Q: What is the target, and where is the binder meant to sit?

A: It is a sporulation protein from Bacillaceae, possibly a single domain of it. The site consists mainly of strands, with a few loop residues alongside.

Q: Here is the target sequence: MYKHVGLIEKQININGVYSLILRKSLLLLGIGSAQIDLILPKNTYKSGECINGYFLIKGGTLAQRIRRIECDLIMDTHSTGLEEILKTSTILSSREINSGESNEIPFNFCLPTLNEPYKRGVSYRLKTRLILDKGIIGKDDDWILIDSE

And here is the starting binder, a nanobody of 124 residues: QVQLVESGGGLVQPGGSLRLSCAASGFTFSDYRMNWVRQPPGKGLEWVSGISPDGSTKTYADSVEGRFTIIRDNDKKMVYLQMTSLKTEDTAVYYCARETLGPKVPGLIQLDVEGQGTQVTVSS

The predicted pose of the binder on its target:
């Protein structure tokens, strides 16, 4: 009825292989994956200002290959719950991030010129997605204020 | 009003040729490295080619080297991609993209403006 008994016995005898299969399976779910954090010099900017920051990437439990980093400027309209992407910046890379490794990647993002950036009922954030091989995604959100001047 | 507008895509047979155009406006075009990227059906973005601000350095992905030529005209604020010996694998939406200013990091290309794209379909 069950073929699983033989599998369990083999896994007990080959703990290293079983542990690697488990870590790879967890990575597909984003568990133990590389993490990304956008580091900004301040949280308040003027319309049209260029942000000079960096991404801090910390390696996960296994080496992972970066495909790209996407950073979206999102305007949230609180009364409707609507999200609008105002601008996207993309870093293309094939760099590999080893387990336990930390990397800093320079980031430049010029905010678009906004007609009414200071407006009740809206807020702004930078949404970062670290896109790795096999569709694994790391995420970060950073809330910012945009002034009209 | 930074804007990039691609054109020149279409349907072509394998072995055929196309020339893509990209019109830039709203920024100092000659300051920026410019790139072509593409998105094949059901896949993520892939880099195709890049060109330095003065046009003196051109780079290509291995998959297109020898078949594609990137060209810029700073007076007309145009970027072109001359494609020859097209293959079915070249089928994609092609985007013209501006590379952000800042320190160049080897192996990384940061894009901050992309056009709407132009469809290239290579099919017999």
């Amino acid at each position: 009825m069950y073929k699983h008994v033989g599998l369990i016995e083999k896994q007990i005898n080959i703990n290293g292989v079983y542990s690697l299969i488990l870590r790879k399976s967890l990575l597909l779910l984003g568990i133990g994956s590389a993490q990304i954090d956008l580091i900004l010099p301040k949280n308040t900017y003027k319309s049209g200002e260029c942000i000079n920051g960096y991404f801090l990437i910390k390696g996960g439990t296994l080496a992972q290959r970066i495909r790209r980093i996407e950073c979206d400027l999102i305007m949230d309209t609180h009364s409707t719950g609507l999200e609008e992407i105002l601008k996207t910046s993309t870093i293309l890379s094939s760099r590999e991030i080893n387990s336990g490794e930390s990397n800093e990647i320079p980031f430049n993002f010029c905010l678009p010129t906004l007609n009414e950036p200071y407006k009740r009922g809206v807020s702004y954030r930078l949404k970062t997605r670290l896109i790795l091989d096999k569709g694994i995604i790391g995420k970060d959100d950073d809330w910012i204020l945009i002034d009209s001047e | 009003q930074v804007q990039l507008v691609e054109s020149g895509g279409g349907l072509v047979q394998p072995g055929g040729s196309l020339r893509l155009s990209c019109a830039a406006s709203g920024f100092t075009f000659s300051d920026y490295r410019m790139n072509w990227v593409r998105q094949p059906p059901g896949k993520g973005l892939e880099w195709v080619s890049g060109i330095s601000p003065d046009g003196s350095t051109k780079t290509y992905a291995d998959s297109v080297e020898g078949r594609f030529t990137i060209i810029r005209d700073n007076d007309k604020k145009m970027v072109y991609l001359q494609m020859t010996s097209l293959k079915t694998e070249d089928t994609a939406v092609y985007y013209c993209a501006r590379e952000t200013l800042g320190p160049k990091v080897p192996g990384l290309i940061q894009l901050d403006v992309e056009g709407q794209g132009t469809q290239v379909t290579v099919s017999s």

How do they meet, numbering each chain sequentially rather than by an antibody scheme?

A: All structures and outcomes here are computed, and no experiment supports them. Binder Ile109 and Leu111 pair backbone to backbone with target Leu92 and Thr90, as neighbouring strands do. Binder Leu108 and Gln110 lay their side chains across the site, while binder Val37 and Val105 touch target Leu92 and Pro106, respectively. Binder Arg98 sits near another positive residue, target Lys87.

Q: Call the best design so far the reference, with each step made from it and compared with it. Does predicted binding rise after changing binder aspartate 112 to glutamate?

A: Asp112 only grazes target Lys87, Thr88 and Ser89. No, predicted binding falls. The variant has no reliable pose, so contacts cannot explain why the longer acid does worse here.

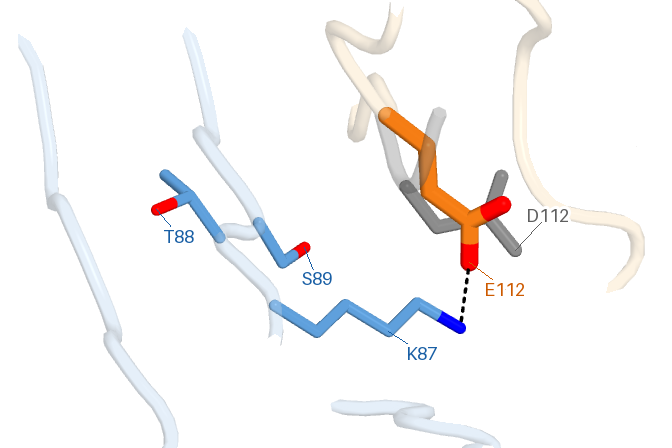
Aspartate 112 to glutamate, with the old side chain gray, the new one orange, and target Lys87, Thr88 and Ser89 blue. Dashes in these pictures mark polar contacts in a single prediction; the discussion ignores those that don't recur across predictions.

Q: Should binder leucine 111 to valine count as a predicted gain in binding?

A: Leu111 rests against target Leu92, and its backbone hydrogen bonds to target Ser89 and Thr90. Yes, it is predicted to gain binding, and this becomes the reference. Val111 keeps the backbone bonds but gives up the Leu92 contact. Binder Leu45 now touches target Thr90, binder Pro103 meets target Pro106, and binder Asp112 bonds to target Ser89. The smaller, strand-favoring valine may let the surfaces settle together.

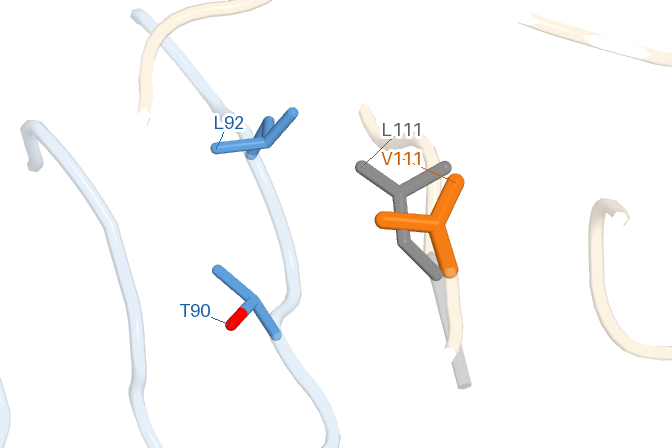
Leucine 111 to valine, beside target Thr90 and Leu92.

Q: Does changing binder glycine 107 to proline, with aspartate 112 to asparagine, strengthen or weaken the modelled complex?

A: Gly107 brushes target Leu92 and Ser93, while Asp112 now lies against target Lys87, forms a salt bridge with it and bonds to Ser89. The pair greatly weakens the modelled complex, and no dependable pose emerges. Proline restricts the backbone and asparagine removes the charge, so either could be responsible.

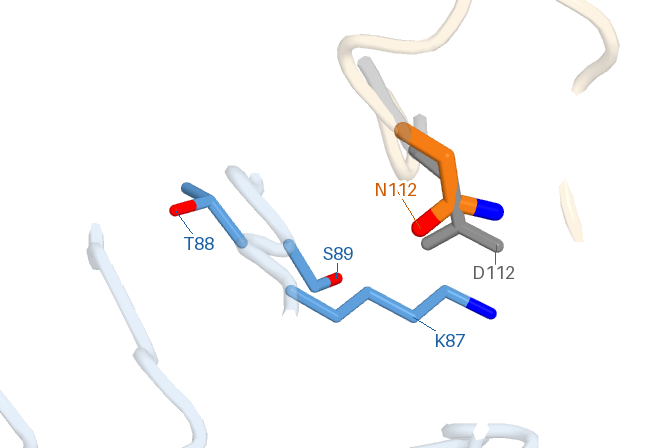
Aspartate 112 to asparagine, beside target Lys87, Thr88 and Ser89.

Q: Is binding expected to rise with binder glutamine 110 to serine?

A: Gln110 lies against target Ile91 and Phe107 and hydrogen bonds to target Ser89 and the backbone of Asn108. No, expected binding falls sharply. The binder's placement becomes uncertain, but serine is probably too short to bridge those two stretches of the target.

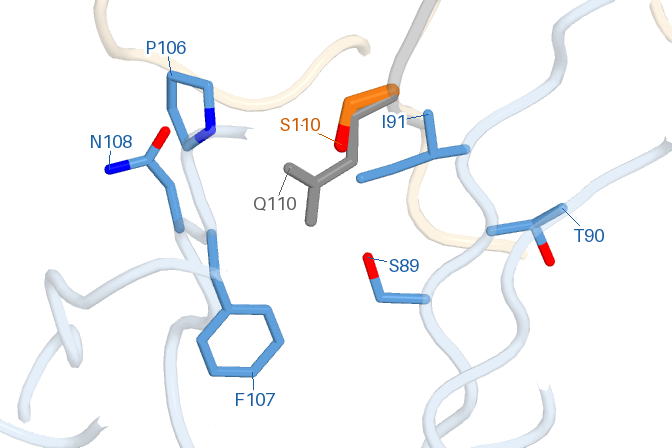
Glutamine 110 to serine, among target Ser89, Thr90, Ile91, Pro106, Phe107 and Asn108.

Q: Is binder isoleucine 109 to aspartate a gain-of-binding change in the predictions?

A: Ile109 pairs its backbone with target Leu92. No, it loses a great deal of predicted binding, with no trustworthy pose to inspect. Aspartate favors strands much less than isoleucine and would bring a charge near a nonpolar residue, which may undermine the pairing.

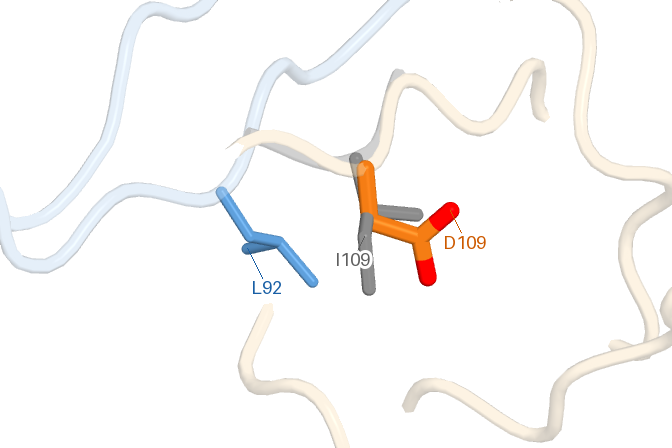
Isoleucine 109 to aspartate, beside target Leu92.

Q: Do binder valine 105 to leucine and valine 111 to leucine together strengthen or weaken the predicted complex?

A: Val105 touches target Pro106, and the Val111 backbone bonds to target Ser89 and Thr90. They weaken the predicted complex severely, leaving its geometry unresolved. Undoing the earlier gain at 111 is a plausible cause, though this step alone cannot separate the changes.

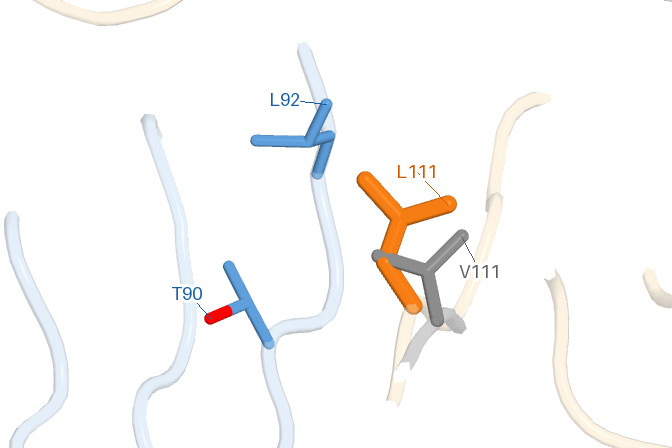
Valine 111 to leucine, beside target Thr90 and Leu92.

Q: Does computed binding rise after binder proline 106 to alanine plus aspartate 112 to arginine?

A: Binder Pro106 hardly reaches target Arg95, whereas Asp112 engages target Lys87 and Ser89. No, computed binding falls steeply, and the new contacts cannot be assigned. Arginine may repel Lys87, and losing proline may loosen the binder's loop.

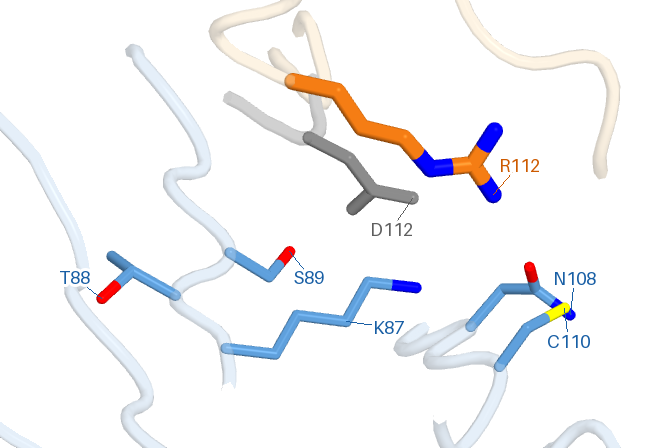
Aspartate 112 to arginine, with target Lys87, Thr88, Ser89, Asn108 and Cys110.

Q: Should binder valine 105 to leucine, by itself, be considered a predicted gain?

A: Val105 sits against target Pro106. No, predicted binding is about the same, and the reference keeps valine. Leu105 reaches target Ile105 as well as Pro106, without evident benefit. This suggests that leucine at 111 is the main liability when the two changes are combined.

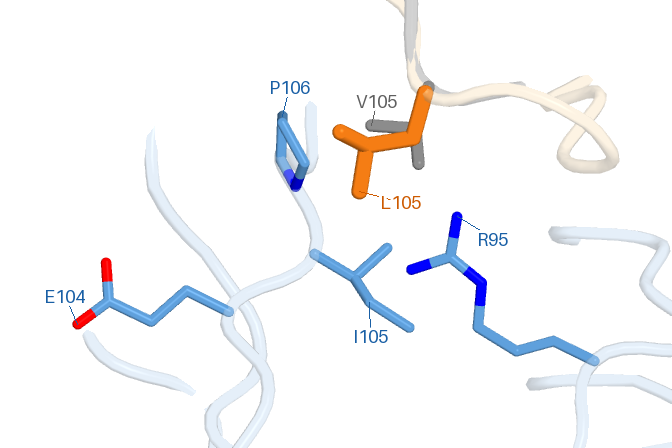
Valine 105 to leucine, with target Arg95, Glu104, Ile105 and Pro106.

Q: Is the modelled complex stronger or weaker with binder isoleucine 109 to valine and valine 113 to leucine?

A: Ile109 has its backbone bond to target Leu92, and Val113 skims target Thr88. The modelled complex is weaker. Val109 retains the bond, while Leu113 makes no lasting contact. The contacts that binder Leu45, Pro103 and Asp112 gain with Val111 disappear, suggesting a shift in seating that either change could cause.

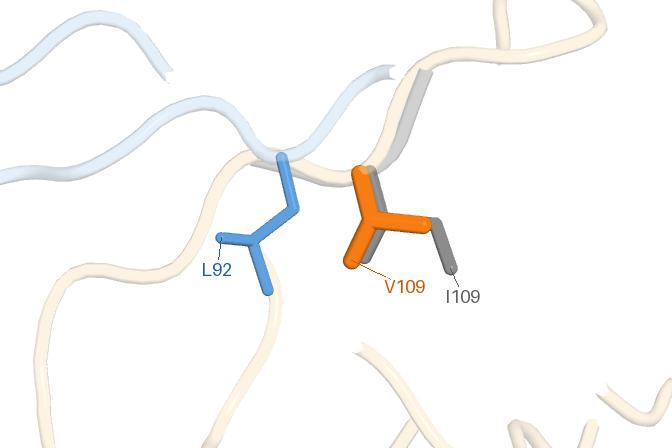
Isoleucine 109 to valine, beside target Leu92.

Q: Does predicted binding go up with binder glycine 107 to glutamine?

A: Gly107 makes only glancing contact with target Leu92 and Ser93. No, predicted binding goes down. Gln107 brushes those residues and target Ser94, which does little to explain the loss. Perhaps the loop needs a backbone shape that glycine adopts more easily.

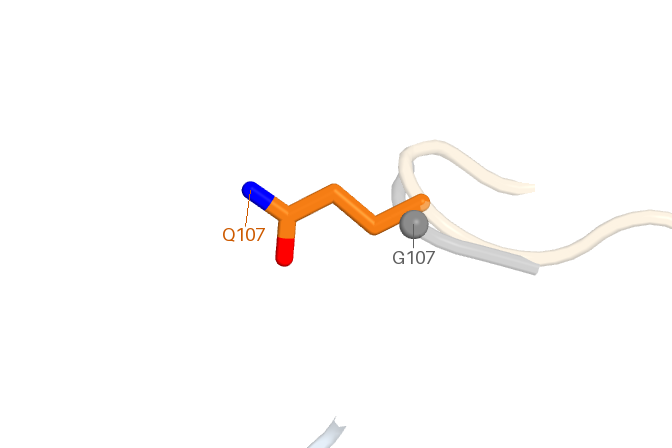
Glycine 107 to glutamine, with no target residue near enough to draw.

Q: Do binder leucine 108 to methionine and aspartate 112 to glutamate amount to a predicted gain?

A: Leu108 nestles among target Ile91, Ser93, Arg95 and Ile105, and Asp112 has its salt bridge to target Lys87 and bond to Ser89. Yes, the predicted gain is large, and both changes enter the reference. Met108 touches the same residues as leucine. Glu112 keeps the salt bridge and lies against Lys87 and Ser89, without the Ser89 hydrogen bond. Binder Gly107 gains a backbone pairing with target Ser94. The more flexible side chains may allow that extension, but this step credits only the pair.

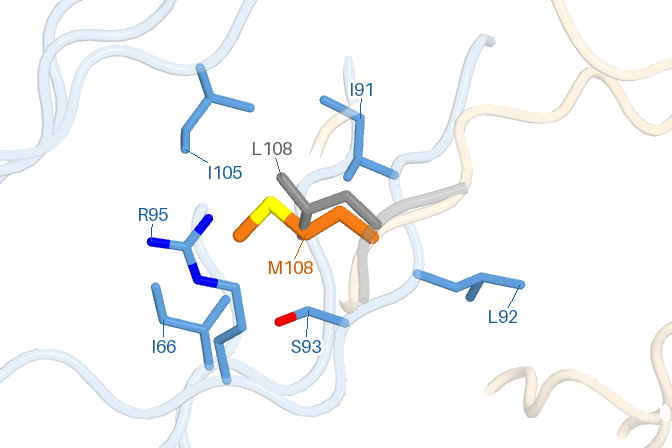
Leucine 108 to methionine, among target Ile66, Ile91, Leu92, Ser93, Arg95 and Ile105.

Q: Does binder threonine 100 to asparagine strengthen or weaken the computed complex?

A: Thr100 scarcely meets target Ser89 and Asn108. The change strengthens the computed complex and is carried into the reference. Asn100 rests against target Asn108 and hydrogen bonds to both its side chain and its backbone, while binder Glu112 gains a bond to target Ser89. An amide can donate and accept hydrogen bonds at a longer reach than threonine's hydroxyl, which probably suits this polar spot.

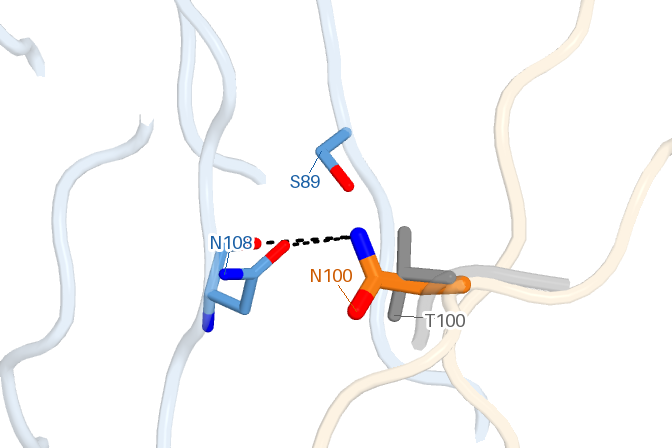
Threonine 100 to asparagine, beside target Ser89 and Asn108.

Q: Does expected binding rise on changing binder glutamate 112 to aspartate?

A: Glu112 lies along target Lys87 and Ser89, with a salt bridge to the first and a hydrogen bond to the second. No, expected binding falls. Asp112 keeps both polar links but loses the packing, so glutamate's extra carbon seems useful here. Since glutamate does worse in the starting design, that benefit apparently depends on the surrounding binder residues.

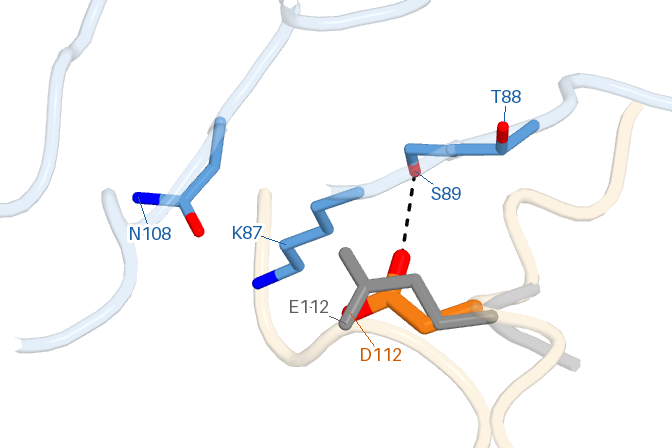
Glutamate 112 to aspartate, with target Lys87, Thr88, Ser89 and Asn108.

Q: Would binder methionine 108 to leucine count as a gain in modelled binding?

A: Met108 contacts target Ile91, Ser93, Arg95 and Ile105. No, it loses modelled binding. Leu108 touches the same set, and the backbone of binder Pro106 gains a bond to target Arg95. However, binder Gly107 loses its bonds to target Ser94, and binder Val105 leaves target Ile105. Unbranched methionine seems to let the neighbouring loop sit better.

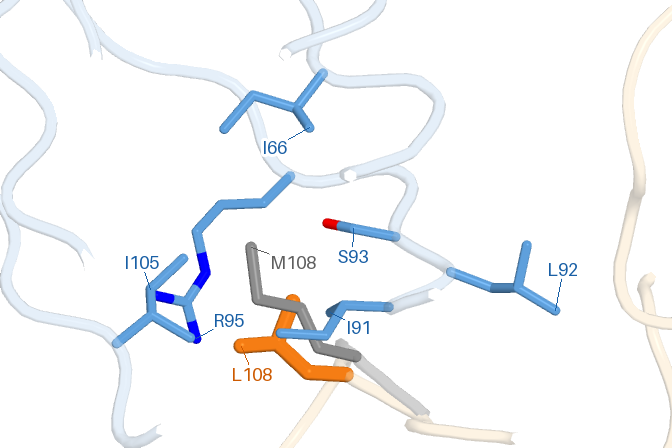
Methionine 108 to leucine, among target Ile66, Ile91, Leu92, Ser93, Arg95 and Ile105.

Q: Do binder proline 106 to glutamine and methionine 108 to tryptophan strengthen or weaken the predicted complex?

A: Binder Pro106 just grazes target Arg95, and Met108 occupies the patch around target Ile91 and Ile105. They weaken the predicted complex greatly. Gln106 finds no stable partner. Trp108 keeps methionine's contacts and adds target Ile57, Ile66 and Ile69. Binder Gly107 gains a bond to target Ser93 but loses its backbone pairing with Ser94. Binder Asn100 loses its bond to the side chain of target Asn108, and binder Val105 leaves target Ile105. The bulky ring may displace the loop, although losing proline could also contribute.

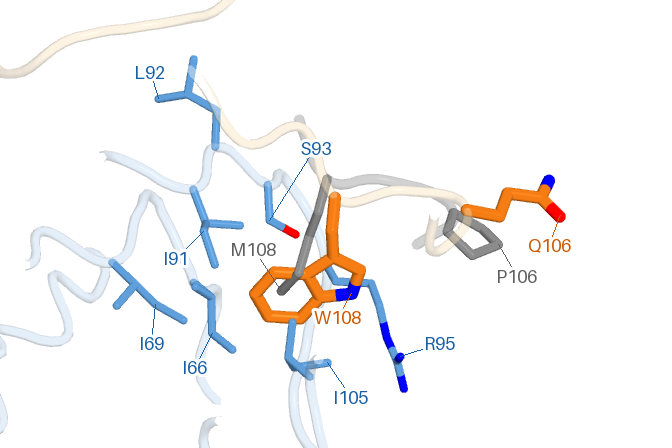
Methionine 108 to tryptophan and proline 106 to glutamine, with target Ile66, Ile69, Ile91, Leu92, Ser93, Arg95 and Ile105.

Q: Does computed binding rise after binder glutamate 112 to serine?

A: Glu112 holds target Lys87 and Ser89 through packing and polar links. No, computed binding falls a long way. Ser112 only skims target Lys87, Thr88 and Ser89, and binder Asn100 loses its bond to the side chain of target Asn108. New contacts join binder Val105, Met108 and Val111 to target Arg95, Ile66 and Ser89, respectively, but they apparently cannot replace the salt bridge and its supporting contacts.

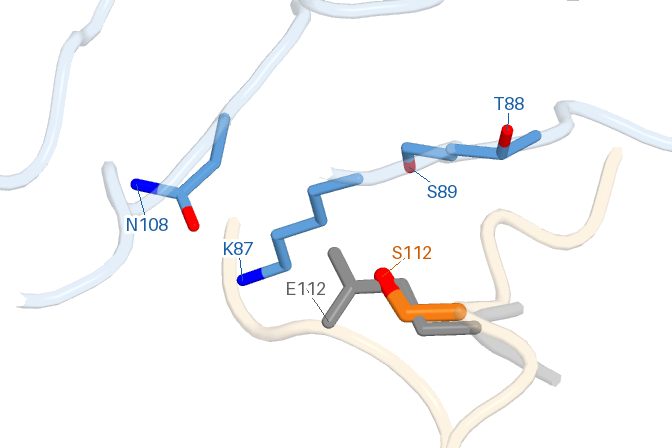
Glutamate 112 to serine, with target Lys87, Thr88, Ser89 and Asn108.

Q: Which design comes out best overall?

A: The one combining threonine 100 to asparagine, leucine 108 to methionine, leucine 111 to valine and aspartate 112 to glutamate. Its predicted binding is far better than the starting design's, and its interface is modelled with confidence.

Its sequence is: QVQLVESGGGLVQPGGSLRLSCAASGFTFSDYRMNWVRQPPGKGLEWVSGISPDGSTKTYADSVEGRFTIIRDNDKKMVYLQMTSLKTEDTAVYYCARENLGPKVPGMIQVEVEGQGTQVTVSS

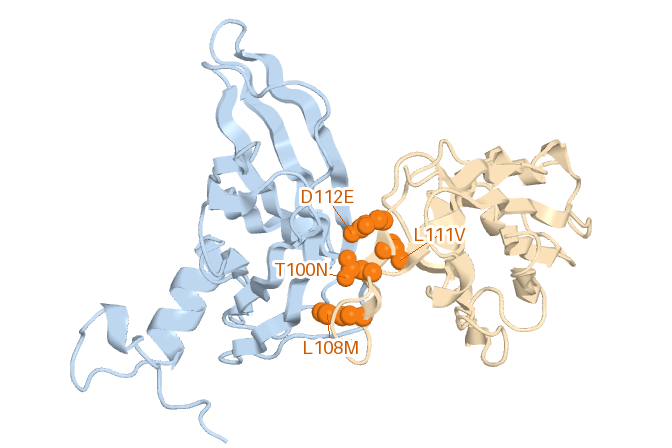
The whole final complex, with the target pale blue, the binder pale orange and side chains that differ from the start as orange spheres.

Q: So what does this target want from a binder?

A: The predictions favor backbone pairing with target Thr90, Leu92 and Ser94, supplied by compact Val111, strand-forming Ile109 and flexible Gly107 on the binder. Around that pairing, they favor a pliable nonpolar methionine at 108 against target Ile91 and Ile105, and a long amide at 110 spanning target Ser89 and Asn108. They also favor asparagine at 100 to bond with target Asn108, and an acid at 112 facing target Lys87, preferably glutamate once the other changes are present. Binder position 105 accepts valine or leucine.

They disfavor serine at binder position 110 or 112, aspartate at 109, glutamine at 107 and leucine at 111. Tryptophan at 108, proline at 107, asparagine or arginine at 112 and replacing binder Pro106 are also suspect, though they appear only in paired changes. Across these predictions, extra side-chain contacts seem to matter less than keeping the backbone pairing and its polar anchors in place.